# Side-chain substitutions in a minibinder against a bacterial amidohydrolase family protein

The target is a bacterial nicotinamide-nucleotide amidohydrolase family protein.

Target sequence: MQAAIGKAVFGVDTGALEDVIVAALIERGETLATAESCTGGRLSAAITSVAGASAAFMEGACVYANEAKMRTCDVDAGALAQYGAVSEIVARQLAEGIRERAGTTYGLSTTGVAGPGGGTPEKPVGTVHVALATPQGTFHRQLRLGGDRDRITRYAAASALDLLRRHLQGVLHGDNL

Starting binder sequence: MTEAEMQLKAYNKFMKKYGKTSKASITPYYDEDGEVAYYGPDFENIEDFLIYLDLLEEVEDEQ

All structures and outcomes described here come from computational prediction and assessment of the interface, not from measurement.

## The second strand and the adjoining helix

Once Y39->F/N45->F is in the binder, predicted affinity is far lower. Binder Y39, on the second strand, only grazes target R144, while loop residue N45 hydrogen-bonds through its backbone to target Y155. The variant cannot be placed reliably on the target, so its contacts offer no explanation, and the starting sequence remains the working design.

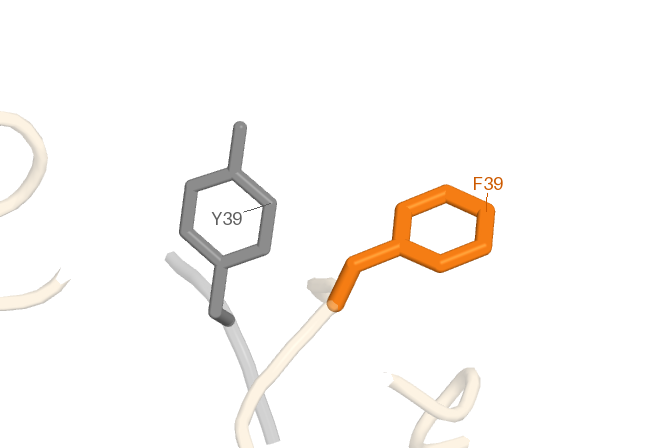
Y39->F is laid onto the earlier pose, with the old side chain gray and the new one orange; target residues, blue in close-ups, are too distant to appear here. The close-ups each come from a single predicted structure, whose polar contacts are dashed; only those that persist from model to model count as bonds in the text.

With I46->L/L53->H, both in the second helix, the computed affinity falls. L46 keeps the contact with target Y155, adds a backbone hydrogen bond to it and reaches A158, while position 53 moves from target S159 to L143. The binder shifts, gaining contacts along its first strand but losing the backbone bond between its P41 and target G146. That loss, or the greater polarity of histidine, may outweigh the gains.

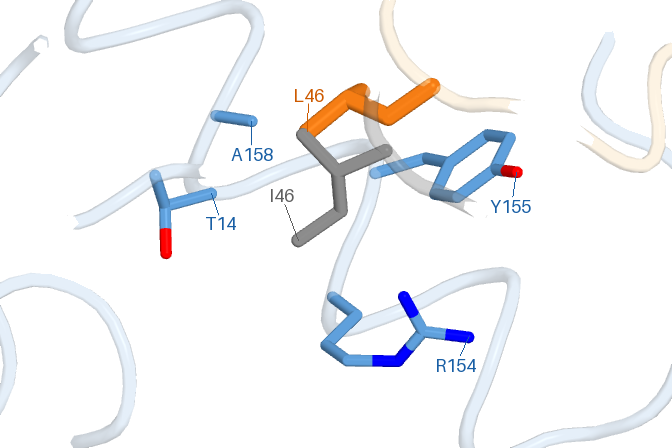
I46->L is shown with target T14, R154, Y155 and A158.

The predicted effect of N45->L/F49->L on binding is strongly detrimental. Binder F49 normally lies against target L145, Y155 and S159, and the variant finds no dependable binding mode. Leucine may be too small to replace the ring, although the second hydrophobic replacement of loop residue N45 could equally be responsible.

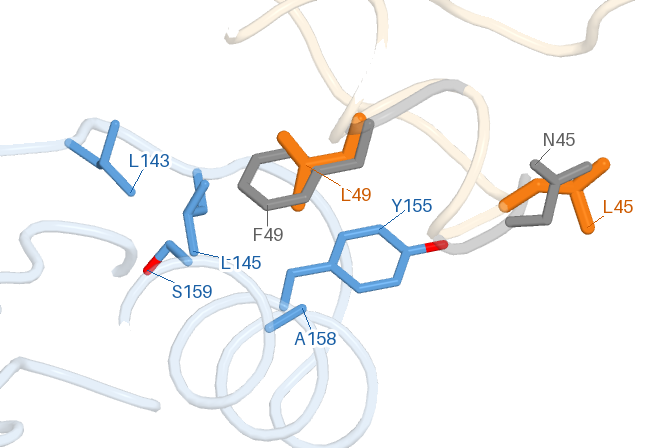
F49->L and N45->L are laid onto the earlier pose beside target L143, L145, Y155 and S159.

For Y29->R/E47->R/F49->W, modelled binding improves greatly, and this variant becomes the working design. Binder W49 retains target L145 and Y155, reaches L143 and hydrogen-bonds to S159. An indole, with its broad face and NH donor, plausibly suits a hydrophobic patch that includes a hydroxyl.

Binder R29 keeps the tyrosine's contact with target P124, extends over L145 and G146, and bonds to the backbone of R144 and L145. R47 merely brushes target G11. In the shifted pose, binder Y30 pairs with the backbone of target V125, while binder P41 loses its bond to target G146. The gain cannot be assigned to any one substitution.

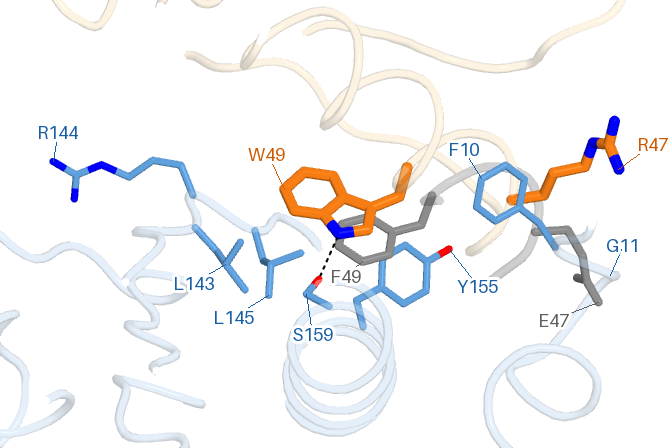
F49->W and E47->R are shown with target F10, G11, L143, L145, Y155 and S159.

## The strands facing the target's loops

The R29->W/D31->L variant is expected to bind less well than the working design. Binder W29 rests against target R144, L145 and G146 but lacks the arginine's hydrogen bonds and its contact with P124. L31 meets target T120 and P121 just as the aspartate does. The lost bonds at position 29 are a possible cause, though binder E3 also gives up a hydrogen bond to target Q142.

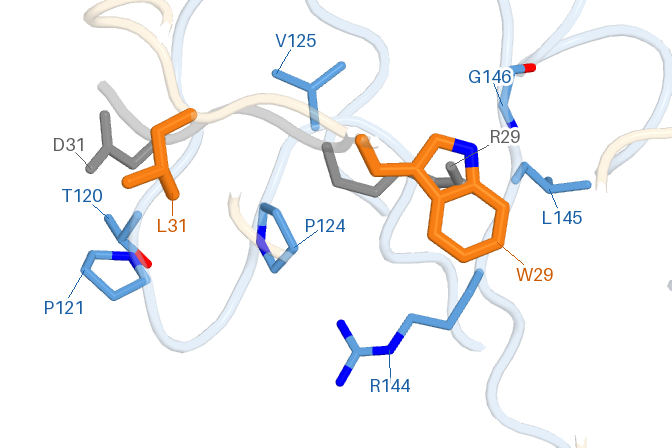
R29->W and D31->L are shown with target T120, P121, P124, R144, L145 and G146.

In terms of predicted affinity, Y30->R/E44->L/D61->Y is detrimental. Binder position 30 loses its backbone pairing with target V125, and neighboring R29 lets go of target P124 and the R144 backbone. By contrast, L44 keeps the backbone bond to target Y155, and Y61 stays against target H173 while exchanging a hydrogen bond there for one to G174. This suggests a loosened first strand.

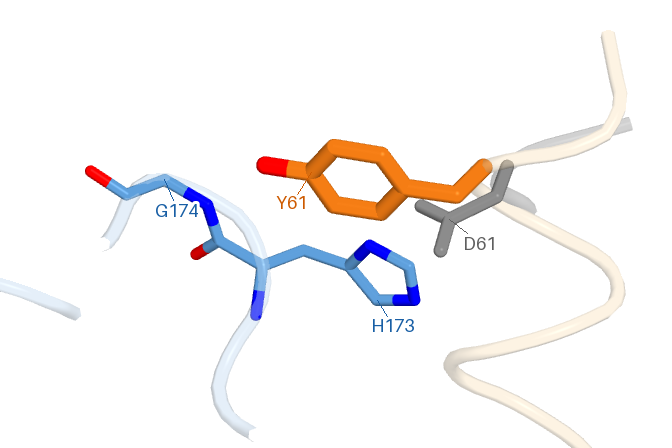
D61->Y is shown beside target H173 and G174.

Once G40->M/P41->A is in the second strand, predicted affinity is higher, and both substitutions are carried forward. Where glycine makes no lasting contact, M40 spreads across target P124, G126, R144 and L145. Where proline only skims target R144, A41 forms backbone hydrogen bonds with R144 and G146.

Methionine supplies a flexible nonpolar surface, and alanine offers the backbone NH that proline lacks. Either or both may compensate for the contacts that binder E3 and R29 lose as the pose shifts.

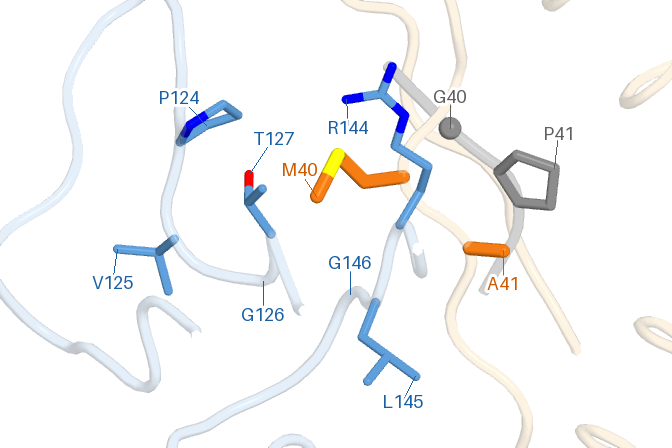
G40->M and P41->A are shown with target P124, G126, R144, L145 and G146.

With Y38->R/L56->I, the computed affinity falls sharply. Binder Y38 lies against target P124 and R144, whereas L56 hardly reaches target R141. No trustworthy complex emerges for the variant. Placing a positive charge beside target R144 is a plausible cause, but the β-branched isoleucine could also disturb the second helix.

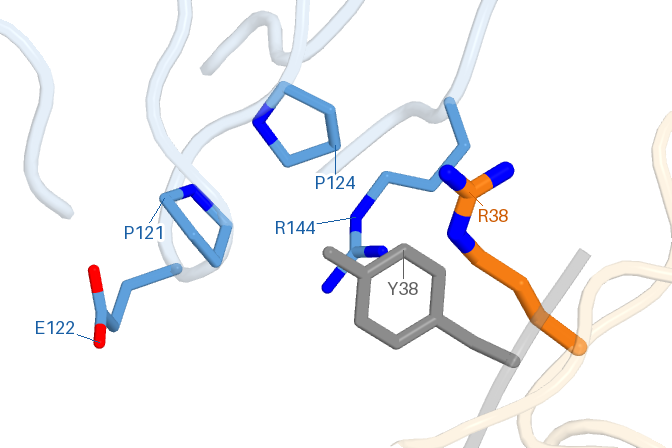
Y38->R is shown with target P121, E122, P124 and R144.

## The second helix and the surrounding salt bridges

The predicted effect of E3->T/W49->E is severely unfavorable. The substitutions remove the first-helix carboxylate that pairs with target R144 and the indole that covers target L143, L145 and Y155. The variant's placement is uncertain, but burying glutamate against that largely nonpolar patch would probably be costly.

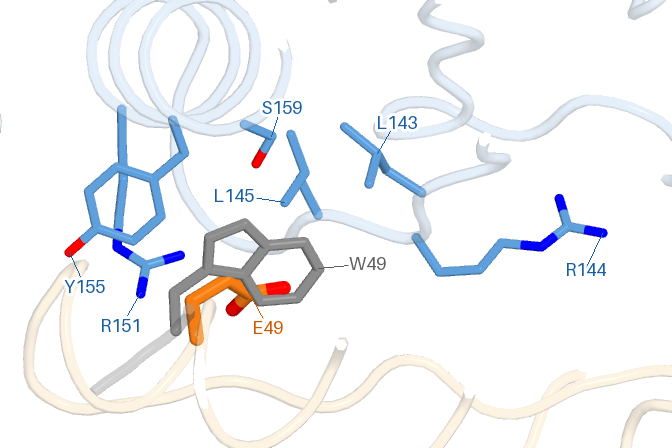
W49->E is shown with target L143, L145, Y155 and S159.

For E3->K/L50->I/E60->R, modelled binding deteriorates greatly. The charge reversals break the salt bridges to target R144 and R141, leaving K3 bonded to target Q142 and R60 to the backbone of target N176. I50 retains target D162 but loses F10, and binder W49 and L53 both leave target L143. Poorer charge pairing and looser helix packing may each contribute.

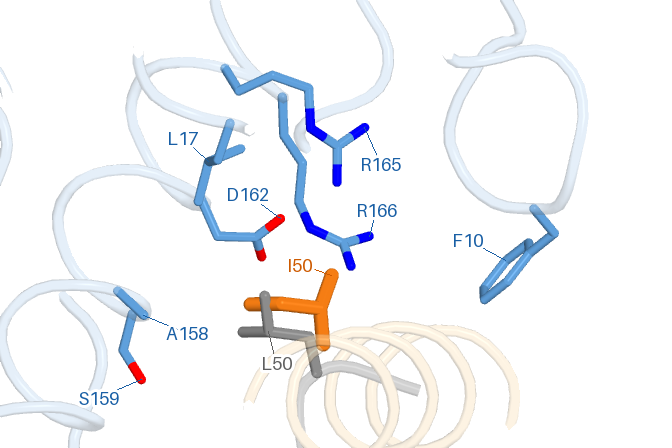
L50->I is shown with target F10, A158, S159, D162 and R166.

The I46->A/D54->L variant is expected to bind better, and it becomes the working design. Binder A46 keeps target Y155 while giving up R154 and A158, and L54 replaces a salt bridge to target R166 with nonpolar contact. Elsewhere, binder R29, D42 and R47 gain contacts with target P124, G147 and F10, respectively.

The small, helix-favoring alanine may let the binder settle more comfortably. Leucine can lie along the aliphatic part of an arginine, and it removes a negative charge that sits near target D162 in the starting design. The trial does not separate these possibilities.

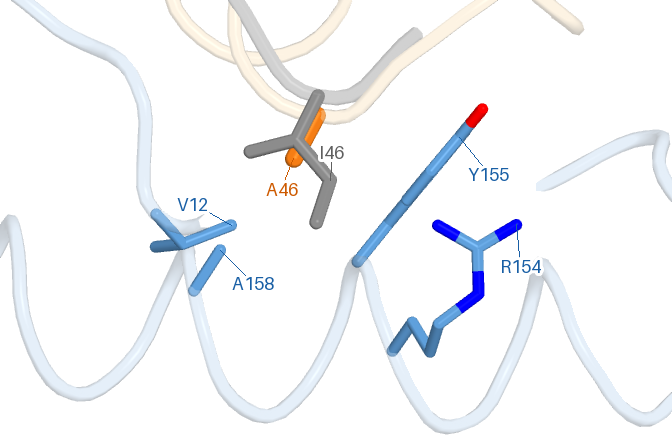
I46->A is shown with target V12, R154, Y155 and A158.

In terms of predicted affinity, E44->N/A46->I/L54->N is unfavorable. Binder N44 loses the backbone bond to target Y155, I46 regains target R154 and A158, and N54 adds a hydrogen bond to target R166. Meanwhile, binder R29 and M40 lose target P124, and M40 also leaves G126. The added helix contacts thus appear to come at the strands' expense.

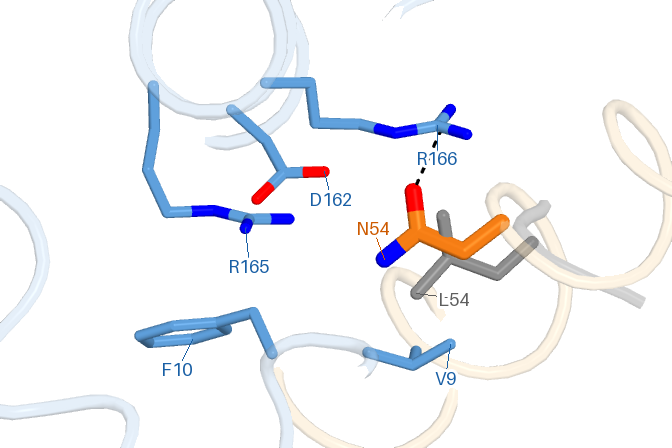
L54->N is shown with target F10, D162, R165 and R166.

Once Y18->F/D42->A is in the sequence, predicted affinity is much lower. Binder position 18 has no persistent contact with the target in either form. D42, on the second strand, lies against target G146 and G147 and forms a salt bridge with R151, whereas alanine retains only G146. The missing charge pair is the likeliest explanation, although an effect of F18 on the binder's fold is not excluded.

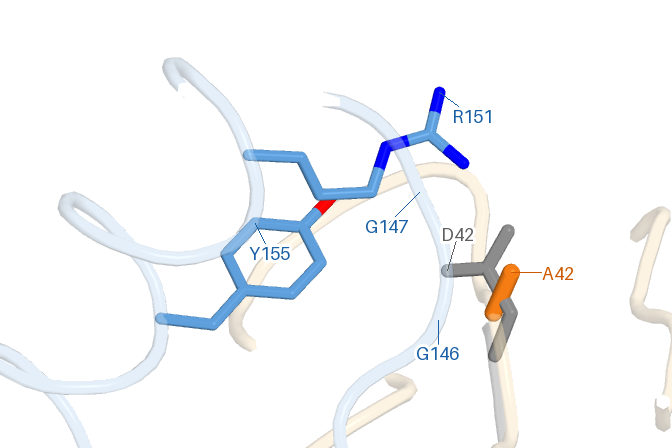
D42->A is shown with target G146, G147, R151 and Y155.

## The two helices and the strand between them

With E3->D/F43->I/L56->Y, the computed affinity drops steeply. Binder D3 preserves the salt bridge to target R144 but not the accompanying packing. I43 keeps a backbone bond to target Y155 and loses the one to R151, while Y56 lacks even the leucine's faint contact with target R141. Binder D42 also leaves target G147, suggesting a disturbed second strand. Since binder A46 and E57 gain polar interactions, the contacts only partly explain so large a drop.

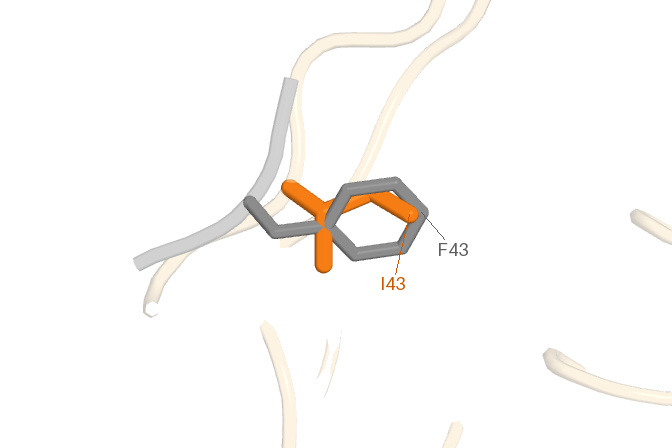
F43->I is shown with no target residue near enough to be drawn.

The predicted effect of E3->N/Q7->W/A46->Y is strongly detrimental. In the working design, E3 pairs with target R144, Q7 grazes the same arginine, and A46 sits against target Y155. The variant has no convincing docked arrangement, so the lost charge and crowding by the aromatic rings remain conjectures.

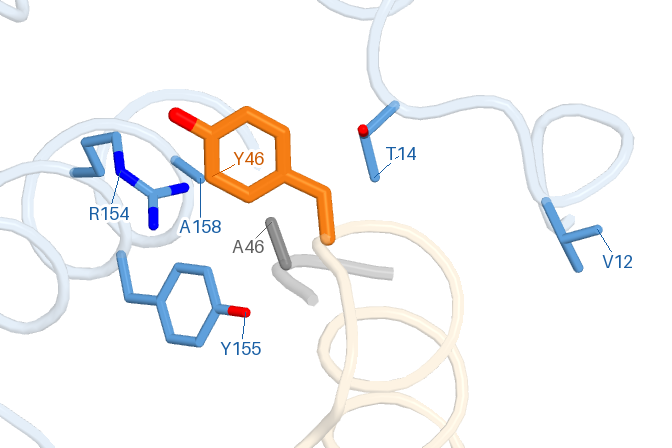
A46->Y is shown with target V12, T14, R154, Y155 and A158.

For A41->E/L54->N, modelled binding deteriorates markedly. Binder E41 keeps the backbone bonds to target R144 and G146, while N54 leaves target R166 to hydrogen-bond with D162. Although binder A46 gains a backbone bond to target Y155, binder R29, M40 and D42 lose target P124, L145 and G147, respectively. Intact backbone pairing seems insufficient when the surrounding packing loosens.

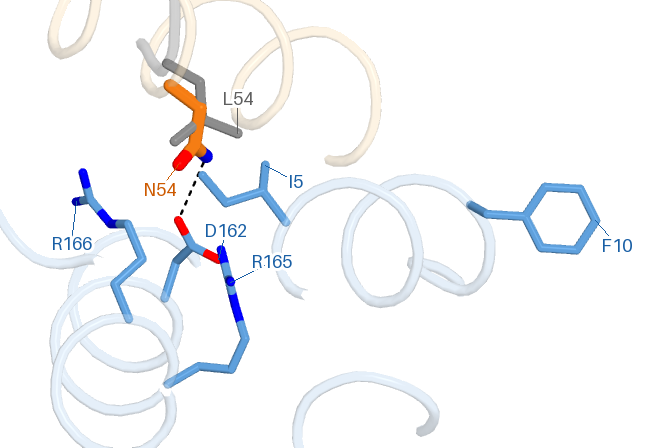
L54->N is shown with target I5, F10, D162, R165 and R166.

The Q7->I/L54->W variant is expected to bind far less well. Binder Q7 has only a glancing contact with target R144, whereas L54 rests against target R166. Tryptophan may be too bulky for the latter site, but without a reliable pose the cause stays unresolved.

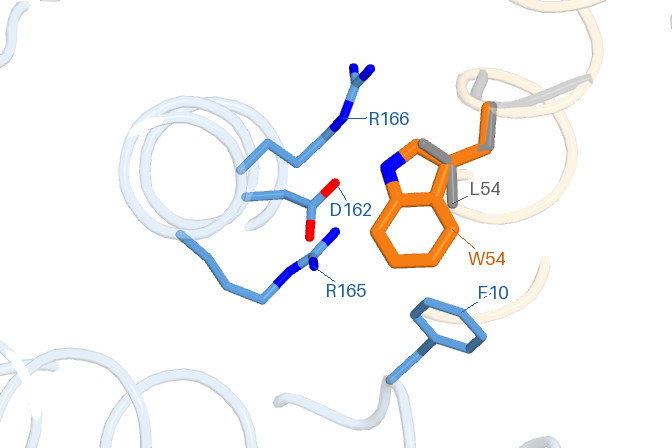
L54->W is laid onto the earlier pose beside target F10, D162, R165 and R166.

In terms of predicted affinity, E3->Q/Q7->M/L50->V is detrimental. Binder Q3 reduces the salt bridge with target R144 to a hydrogen bond, while M7 makes fuller contact with that arginine. V50 touches target A158 and D162 as leucine does. The lost charge is a reasonable explanation, though valine's smaller size and lower helix propensity may also matter.

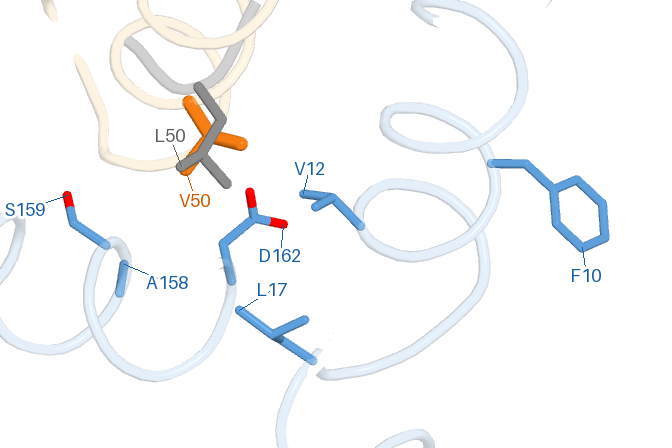
L50->V is shown with target F10, V12, A158 and D162.

Once L50->S/E60->Q is in the sequence, predicted affinity is far lower. Binder S50 leaves target A158 and D162 for V12, Q60 loses the salt bridge to target R141, and binder R47 no longer meets target F10. The second helix probably suffers from losing nonpolar bulk, a charged anchor, or both.

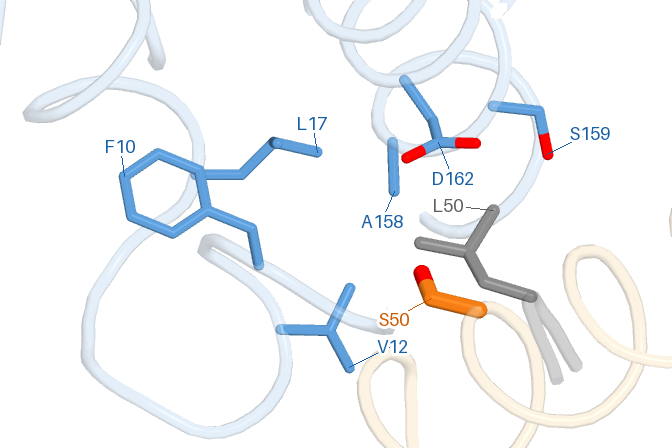
L50->S is shown with target F10, V12, L17, A158 and D162.

## What the target asks of a binder

The best design overall carries Y29->R/G40->M/P41->A/I46->A/E47->R/F49->W/D54->L. It is predicted to bind far better than the starting design, and its interface is modelled with confidence.

Final binder sequence: MTEAEMQLKAYNKFMKKYGKTSKASITPRYDEDGEVAYYMADFENARDWLIYLLLLEEVEDEQ

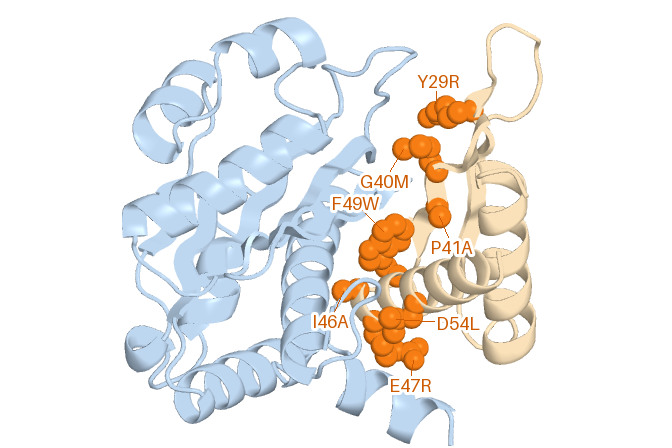
The final complex is shown with the target pale blue, the binder pale orange and the side chains that differ from the start as orange spheres.

Because every trial combines substitutions, the preferences of individual positions are inferences. Along the binder's strands, the predictions favor R29, aromatic Y38 and flexible, nonpolar M40 against the surface formed by target P124, R144 and L145. They also favor alanine at position 41, whose backbone pairs with target R144 and G146, and an undisturbed segment from F43 to N45, whose backbone bonds to target Y155.

On the second helix, the predictions favor a large aromatic hydrogen-bond donor at position 49, facing target L143, L145, Y155 and S159. Around it they prefer a small residue at 46 and leucines at 50, 53 and 54. Acidic side chains at binder positions 3, 42 and 60 complement target R144, R151 and R141, respectively. Binder E57 likewise pairs with target R166, though it is never varied.

The predictions disfavor variants that neutralize or reverse the acids at 3, 42 or 60, bring a positive charge to 38, shrink 49 or 50, place bulky rings at 46 or 54, or make 45 hydrophobic. They tend to favor designs in which strands and helix sit against the target together, since a contact gained on one often accompanies losses on the other.